A nanobody against the GspE N-terminal domain-containing protein of Chromatiales

Target sequence: MFQHTGMSVTPNKPLLAGLARTLAGAGLLNEERTYEAAQEAAKRKVPFVSFLVESKLISSSDIAWVASKEFGVPLLDINAFEFDPEITKMVAENLIKKHHGFPLFKRGNRLFIGVSDPTNLQALDEIKFHVGANTEAVLVEEDKLAKAIEKALDAADTSLSQLGNLCKSPRSDR

Starting nanobody sequence: DVQLVESGGGLVQPGGSLRLSCAASESISGISFMAWYRQGPGEQRELVAVILSDGYTNYADSVKGRFTISRDNAKNMVYLLMSNLRPEDTAVYYCNRVLYGPWGQGTQVTVSS

A model of the two together, with the target as the first chain:
Amino acid sequence: MFQHTGMSVTPNKPLLAGLARTLAGAGLLNEERTYEAAQEAAKRKVPFVSFLVESKLISSSDIAWVASKEFGVPLLDINAFEFDPEITKMVAENLIKKHHGFPLFKRGNRLFIGVSDPTNLQALDEIKFHVGANTEAVLVEEDKLAKAIEKALDAADTSLSQLGNLCKSPRSDR
Amino acid sequence: DVQLVESGGGLVQPGGSLRLSCAASESISGISFMAWYRQGPGEQRELVAVILSDGYTNYADSVKGRFTISRDNAKNMVYLLMSNLRPEDTAVYYCNRVLYGPWGQGTQVTVSS
């Protein structure tokens, strides 16, 4: 049955893939806007999930719920979790920032990395090579992940500042 | 690189209205995501409204129903219409592309009786 000639005039828009397709398919944001967000995030060199949350296009909780369900990655409430500094130190701060992934805990030779995008497999592979342990993803809400990363980076700055102050301790008027 | 200049701030009574303007030095028709941010005394800068090139808008919960963002691509302008203003809306307001680093001077809005 030939309904119309629409097949030959279908808009030639790029197809969504990975997390973007999943989020659009769940109805959280329409396909065109999701595509534009993905392109803008790439232009800005920021993580796609970070862009969606910071621009208030999709909530952190909605992304995390849909991604956990569709990709079968367990969702962890990072605020209910106590970090072990020895585990946190296993991954260099530049890798944490570069890949937007935060080491959470280790079981045997398996290091669990908190991510907001479960399709970021390159992050897991690169961390594995640098740490020498197998890596697995655990899904974390983006807003909570971003705060955990920020705290880790700020703690390093504070430590260097405090060390510098000790070297200058004779000047108490500053 | 597009220069953005905010204006239209001022002193207003609670319940009052203001319209902020953002003038761009170049065409904004190719800029998909424009936003208004604000930074109150001692607070972090927060996004209050976003507008996409197709006219889609969204808002922070704290301003939803009271603020309206709009854009005029022909005039290279972005606007924020603020109504039913409250003292907690007191802040410096900034216009920017979403997640773009450089900030303008902003425009001060003070809501006080």

The target was a type II secretion system protein GspE N-terminal domain-containing protein from Chromatiales, possibly a single domain of it. The site was largely helical, combining the target's nonpolar Ala37, Phe51 and Leu57 with its charged Arg33, Glu36, Glu40 and Arg44. Numbering is sequential along each chain and follows no antibody scheme.

In the starting binder, Phe33 of CDR1 lay against target Glu36, Ala37, Glu40, Phe51 and Leu57. CDR2 met target Arg33, Lys56 and Leu57, while CDR3 covered target Arg44, Phe51, Glu54 and Ser55. All structures were computer models, and effects on binding were predicted from them rather than measured. Each mutant of the binder was made from, and compared with, the best design so far, called the incumbent.

1. The p.Ser32Ala + p.Phe33Leu mutant was predicted to destabilize the complex greatly. Binder Ser32 had only grazed target Glu36, whereas the neighbouring phenyl ring had reached across the site. The mutant could not be placed reliably, so lost aromatic packing was a plausible but unconfirmed cause.

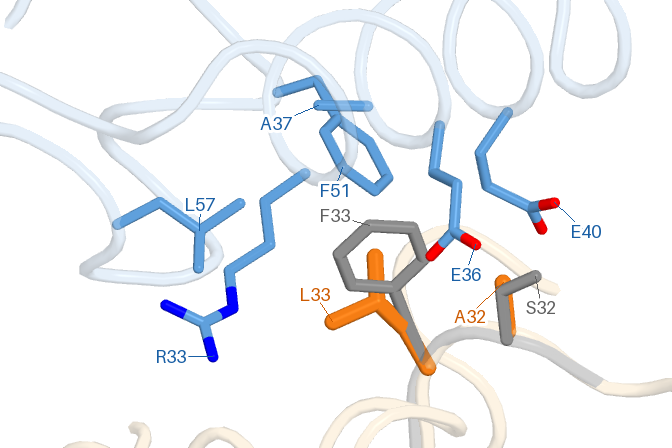
The p.Ser32Ala + p.Phe33Leu mutations are overlaid on the earlier pose, with old side chains gray, new ones orange, and target residues, including Glu36, Phe51 and Leu57, blue. Throughout, dashed lines are the polar contacts of just the one model drawn; some don't hold up in repeat predictions, and the text doesn't count them.

2. With p.Phe33Leu + p.Leu52Gly, computed binding went down. Binder Leu52 had rested on target Arg33 and Leu57, and glycine offered no side chain to replace it. No dependable pose emerged, and this loss could not be separated from that of the ring.

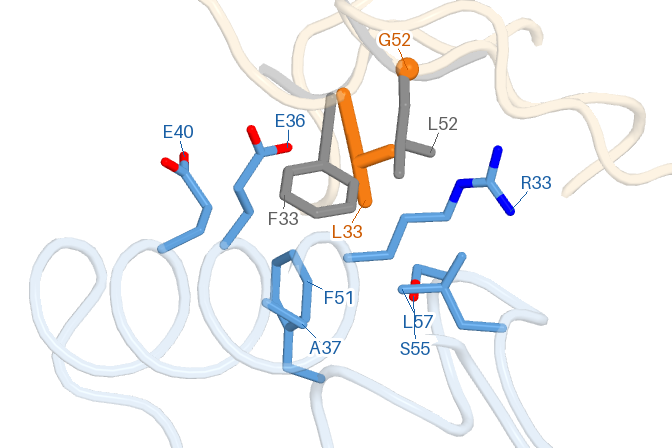
The p.Phe33Leu + p.Leu52Gly mutations are overlaid on the earlier pose beside target Arg33, Phe51 and Leu57.

3. After p.Asp54Glu, the modelled interface deteriorated sharply. Binder Asp54 had formed a salt bridge with target Arg33. Glutamate kept the charge but added a methylene group, suggesting that reach and geometry mattered, although the new contacts remained uncertain.

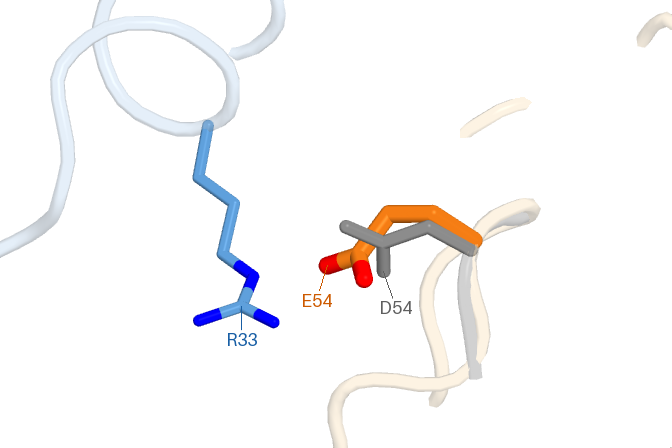
The p.Asp54Glu mutation is superimposed on the earlier pose beside target Arg33.

4. For p.Ser32Phe + p.Asn58Trp, computed binding fell steeply. Binder Asn58 had hydrogen-bonded to the backbone of target Lys56. Both mutations replaced small polar groups with bulky rings, and either might have crowded the interface, but no convincing arrangement was found to show this.

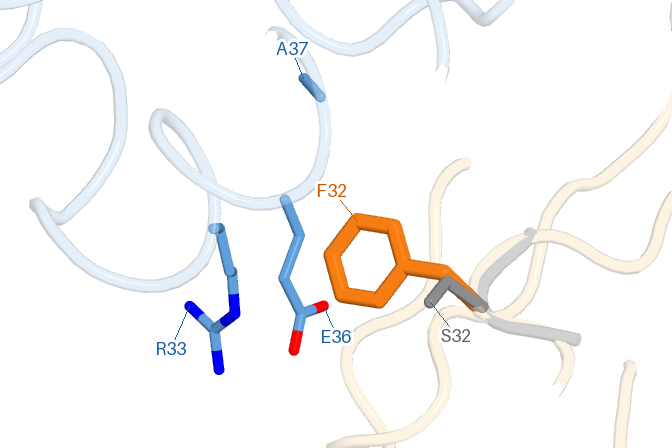
The p.Ser32Phe mutation is laid onto the earlier pose near target Arg33, Glu36 and Ala37.

5. The pair p.Ser53Asn + p.Tyr100Asp was predicted to destabilize the complex severely. Binder Ser53 had made marginal contact with target Glu36, and binder Tyr100 had leaned on target Arg44. Aspartate could in principle pair with arginine, but it lacked the ring's broad surface, which may have contributed to the poorly defined pose.

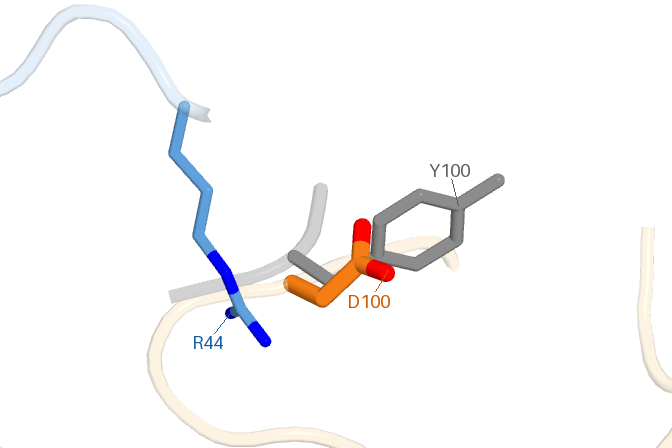
The p.Tyr100Asp mutation is shown with target Arg44.

6. With p.Asn58Ser, computed binding went up. Serine retained the hydrogen bond to the backbone of target Lys56 and also packed against that residue. The shorter side chain probably allowed a closer approach. This mutant became the incumbent.

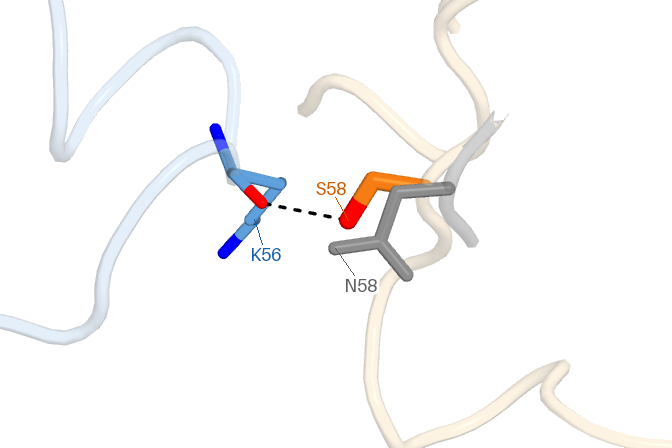
The p.Asn58Ser mutation is shown with target Lys56.

7. Under p.Val50Tyr + p.Ser53Val, the modelled interface deteriorated greatly. Binder Val50 had lightly touched target Ser55 and Leu57, but light contact need not mean room for a ring. The mutant's position was uncertain, and the valine at binder position 53 could equally have been responsible.

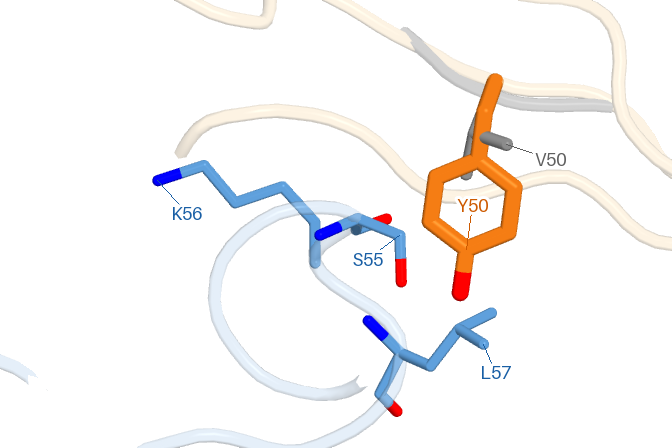
The p.Val50Tyr mutation is overlaid on the earlier pose beside target Ser55, Lys56 and Leu57.

8. The p.Ser53Lys + p.Gly101Glu mutant was predicted to stabilize the complex. The contacts did not explain why: binder Lys53 only brushed target Glu36, as serine had, and binder position 101 had no persistent target contact before or after. Attraction between the lysine and target Glu36 was one possibility. Both mutations joined Ser58 in the incumbent.

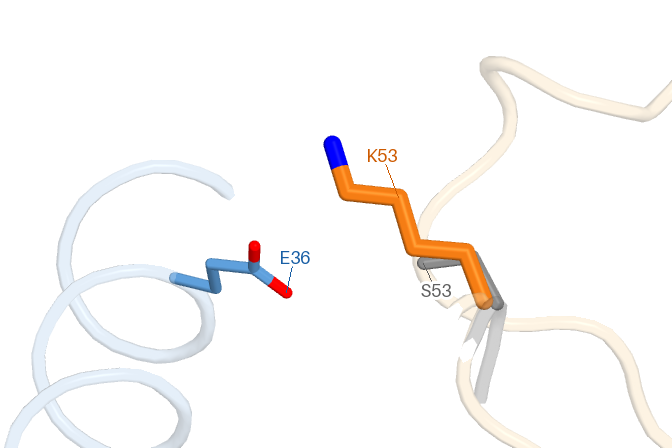
The p.Ser53Lys mutation appears beside target Glu36.

9. On introducing p.Phe33Leu + p.Ser58Asn, computed binding dropped sharply. The pair removed the binder's CDR1 ring and reversed the mutation that had added packing against target Lys56. Both may have contributed, though the new contacts could not be established.

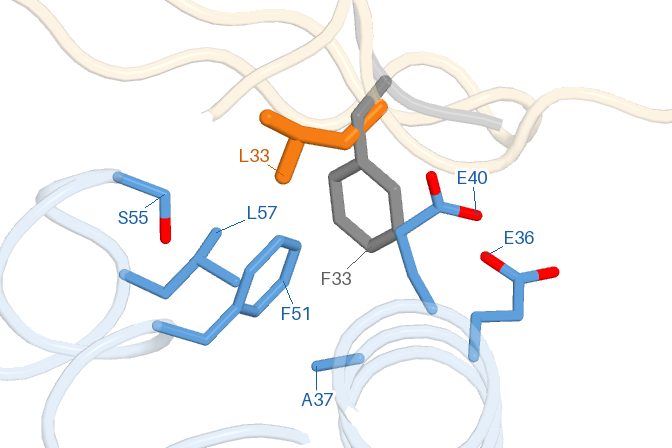
The p.Phe33Leu mutation is shown among target Glu36, Ala37, Glu40, Phe51 and Leu57.

10. The combination p.Asp54Glu + p.Leu99Ala was predicted to destabilize the complex strongly. In the incumbent, Leu99 had lain against target Val46 and Phe51, which alanine would struggle to reach. No reliable pose resulted, and because p.Asp54Glu had already been damaging alone, the cost of alanine remained unknown.

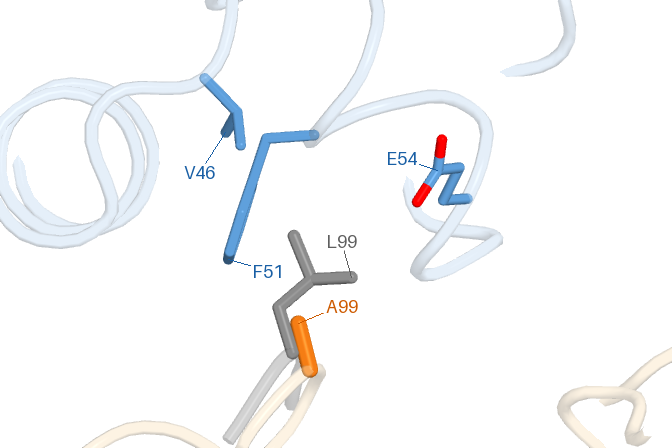
The p.Leu99Ala mutation is laid onto the earlier pose near target Val46, Phe51 and Glu54.

11. With p.Leu52Val + p.Tyr56Trp, the modelled interface deteriorated severely. Binder Leu52 had contacted target Arg33, while binder Tyr56 had covered target Leu29, Arg33 and Leu57. Shortening one side chain and enlarging the other perhaps spoiled their joint fit around the arginine, but the resulting geometry was unresolved.

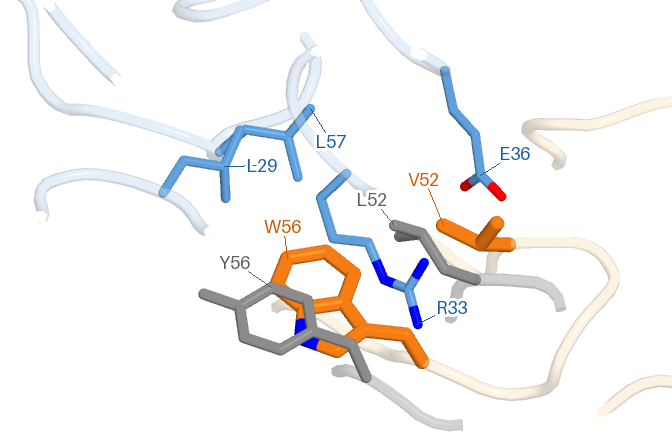
The p.Leu52Val + p.Tyr56Trp mutations appear with target Leu29, Arg33, Glu36 and Leu57.

12. When p.Ser32Ala + p.Phe33Leu was made in the current incumbent, computed binding went far down. This time the contacts could be read. Binder Ala32 gained packing against target Glu40, but binder Leu33 held only target Phe51, losing the ring's contacts with target Glu36, Ala37, Glu40 and Leu57. Leucine apparently could not span the same surface.

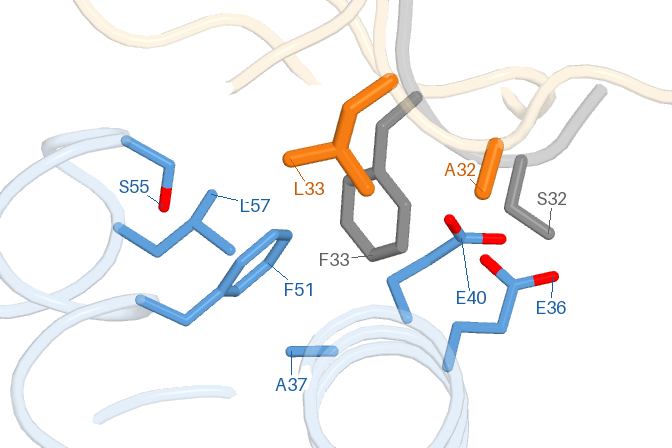
The p.Ser32Ala + p.Phe33Leu mutations are shown with target Glu36, Ala37, Glu40, Phe51 and Leu57.

13. The p.Val50His + p.Tyr100Trp mutant was predicted to destabilize the complex greatly. Histidine introduced a larger, polar group where valine had skimmed target Ser55 and Leu57, and tryptophan enlarged the ring that had met target Arg44. Without a trustworthy pose, neither could be singled out.

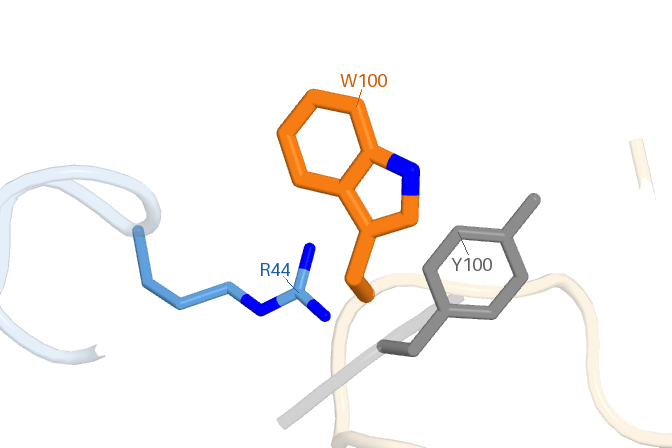
The p.Tyr100Trp mutation is superimposed on the earlier pose beside target Arg44.

14. With p.Phe33Leu alone, computed binding fell steeply. Although its pose was uncertain, this mutant isolated the substitution and showed that it sufficed for a large predicted loss. Together with the contacts in mutant 12, it suggested that the position needed a broad, flat ring as well as hydrophobicity.

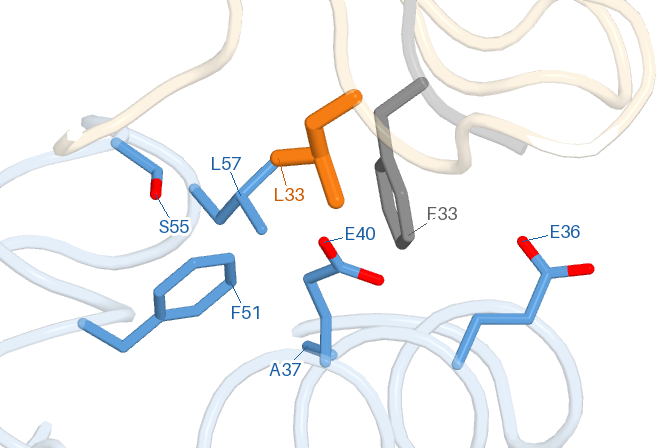
The p.Phe33Leu mutation appears among target Ala37, Glu40, Phe51, Ser55 and Leu57.

15. After p.Val50Ser + p.Lys53Tyr, the modelled interface deteriorated sharply. Both original residues had touched the target only lightly, and the mutant had no well-defined placement, so contacts offered little explanation. Loss of the valine's nonpolar bulk or the lysine's charge might have mattered.

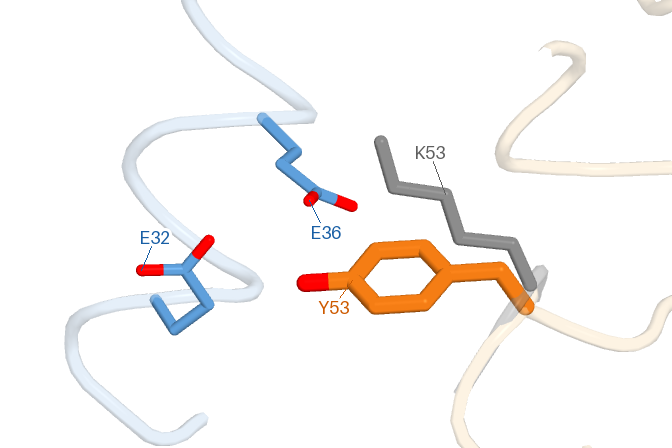
The p.Lys53Tyr mutation is overlaid on the earlier pose near target Glu32 and Glu36.

16. The exchange p.Phe33Tyr + p.Tyr56Phe was predicted to destabilize the complex severely. It added a hydroxyl to the ring facing target Ala37 and Phe51 and removed one from the ring facing target Leu29 and Arg33. Burying an unpaired hydroxyl could have been costly, but no reliable structure distinguished the two effects.

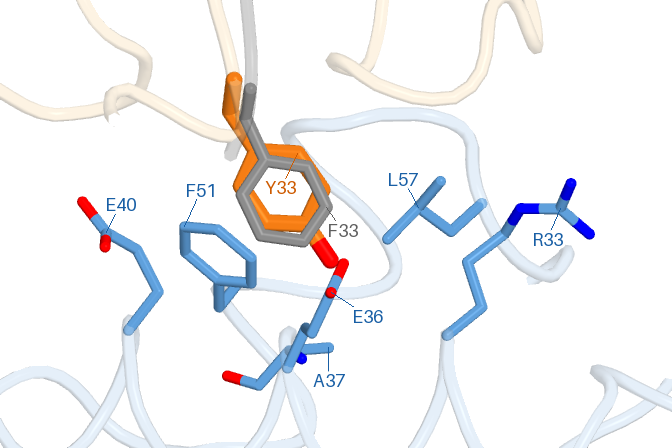
The p.Phe33Tyr mutation is shown with target Arg33, Glu36, Ala37, Glu40, Phe51 and Leu57.

17. With p.Leu99Trp, computed binding was essentially unchanged. Tryptophan kept leucine's contacts with target Val46 and Phe51 and extended to target Arg44 and Glu54. The position evidently had room for a large ring, yet wider contact brought no clear gain, and the incumbent kept Leu99.

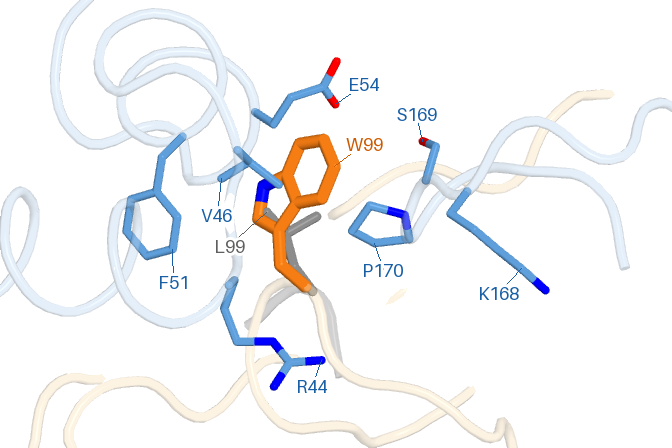
The p.Leu99Trp mutation appears with target residues including Arg44, Val46, Phe51 and Glu54.

18. Under p.Ser32Thr + p.Leu99Tyr, the modelled interface improved. Binder Thr32 packed against target Glu36, which serine had only grazed. Binder Tyr99 covered target Arg44, Val46, Phe51 and Glu54 and made a backbone hydrogen bond to that arginine, while binder Val98 gained contact with target Ser55. Since tryptophan had covered the same residues without benefit, the hydrogen bond or the added packing elsewhere may have made the difference, but neither mutation was tested alone. Both were carried forward.

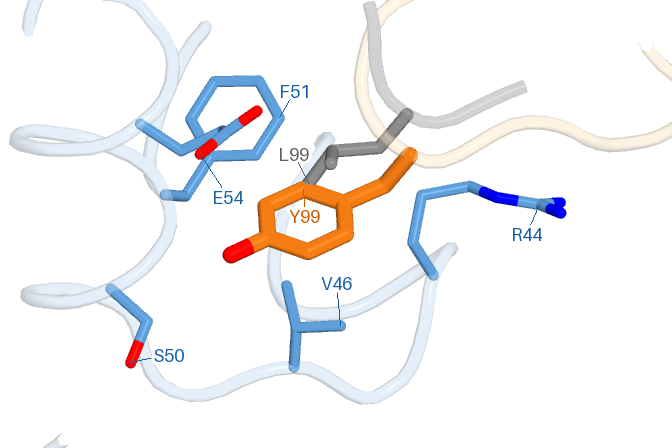
The p.Leu99Tyr mutation is shown with target Arg44, Val46, Ser50, Phe51 and Glu54.

The best design overall was mutant 18, carrying p.Ser32Thr + p.Ser53Lys + p.Asn58Ser + p.Leu99Tyr + p.Gly101Glu. Its computed binding was far better than that of the starting nanobody, and its interface was modelled with confidence.

Final nanobody sequence: DVQLVESGGGLVQPGGSLRLSCAASESISGITFMAWYRQGPGEQRELVAVILKDGYTSYADSVKGRFTISRDNAKNMVYLLMSNLRPEDTAVYYCNRVYYEPWGQGTQVTVSS

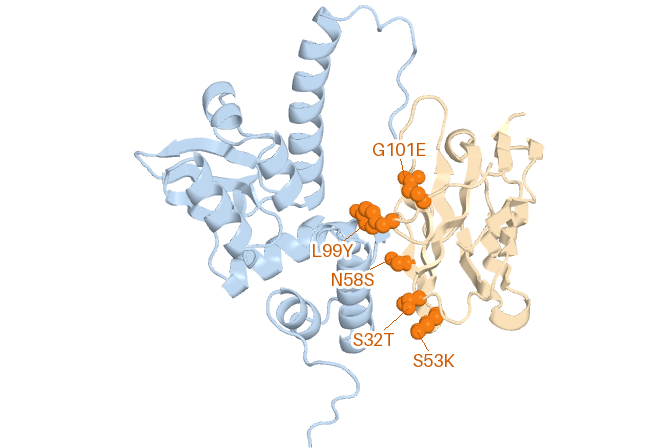
The whole final complex is shown with the target pale blue, the binder pale orange, and side chains that differ from the start as orange spheres.

The predictions favored a binder built around Phe33, whose ring spanned target Glu36, Ala37, Glu40, Phe51 and Leu57. In CDR2 they favored the short acidic Asp54 for the salt bridge to target Arg33, with the binder's Leu52 and Tyr56 packed around that arginine. The small, polar binder Ser58 suited the backbone of target Lys56, while framework Leu47 rested against target Ser55 and Lys56.

In CDR3, the favored design placed Val98 and Tyr99 over target Phe51, and its Tyr100 lay on target Arg44 while hydrogen-bonding to target Glu40. Binder position 99 accepted large aromatic side chains, although tyrosine was favored only in company with Thr32. Binder Lys53 and Glu101 were likewise supported only as a pair.

The clearest things to avoid in the binder were leucine at position 33 and glutamate at 54, both seemingly conservative changes with large predicted costs. Replacements of binder Val50, Leu52, Tyr56 and Tyr100 were also disfavored, but always alongside another mutation, so the case for keeping each was less certain.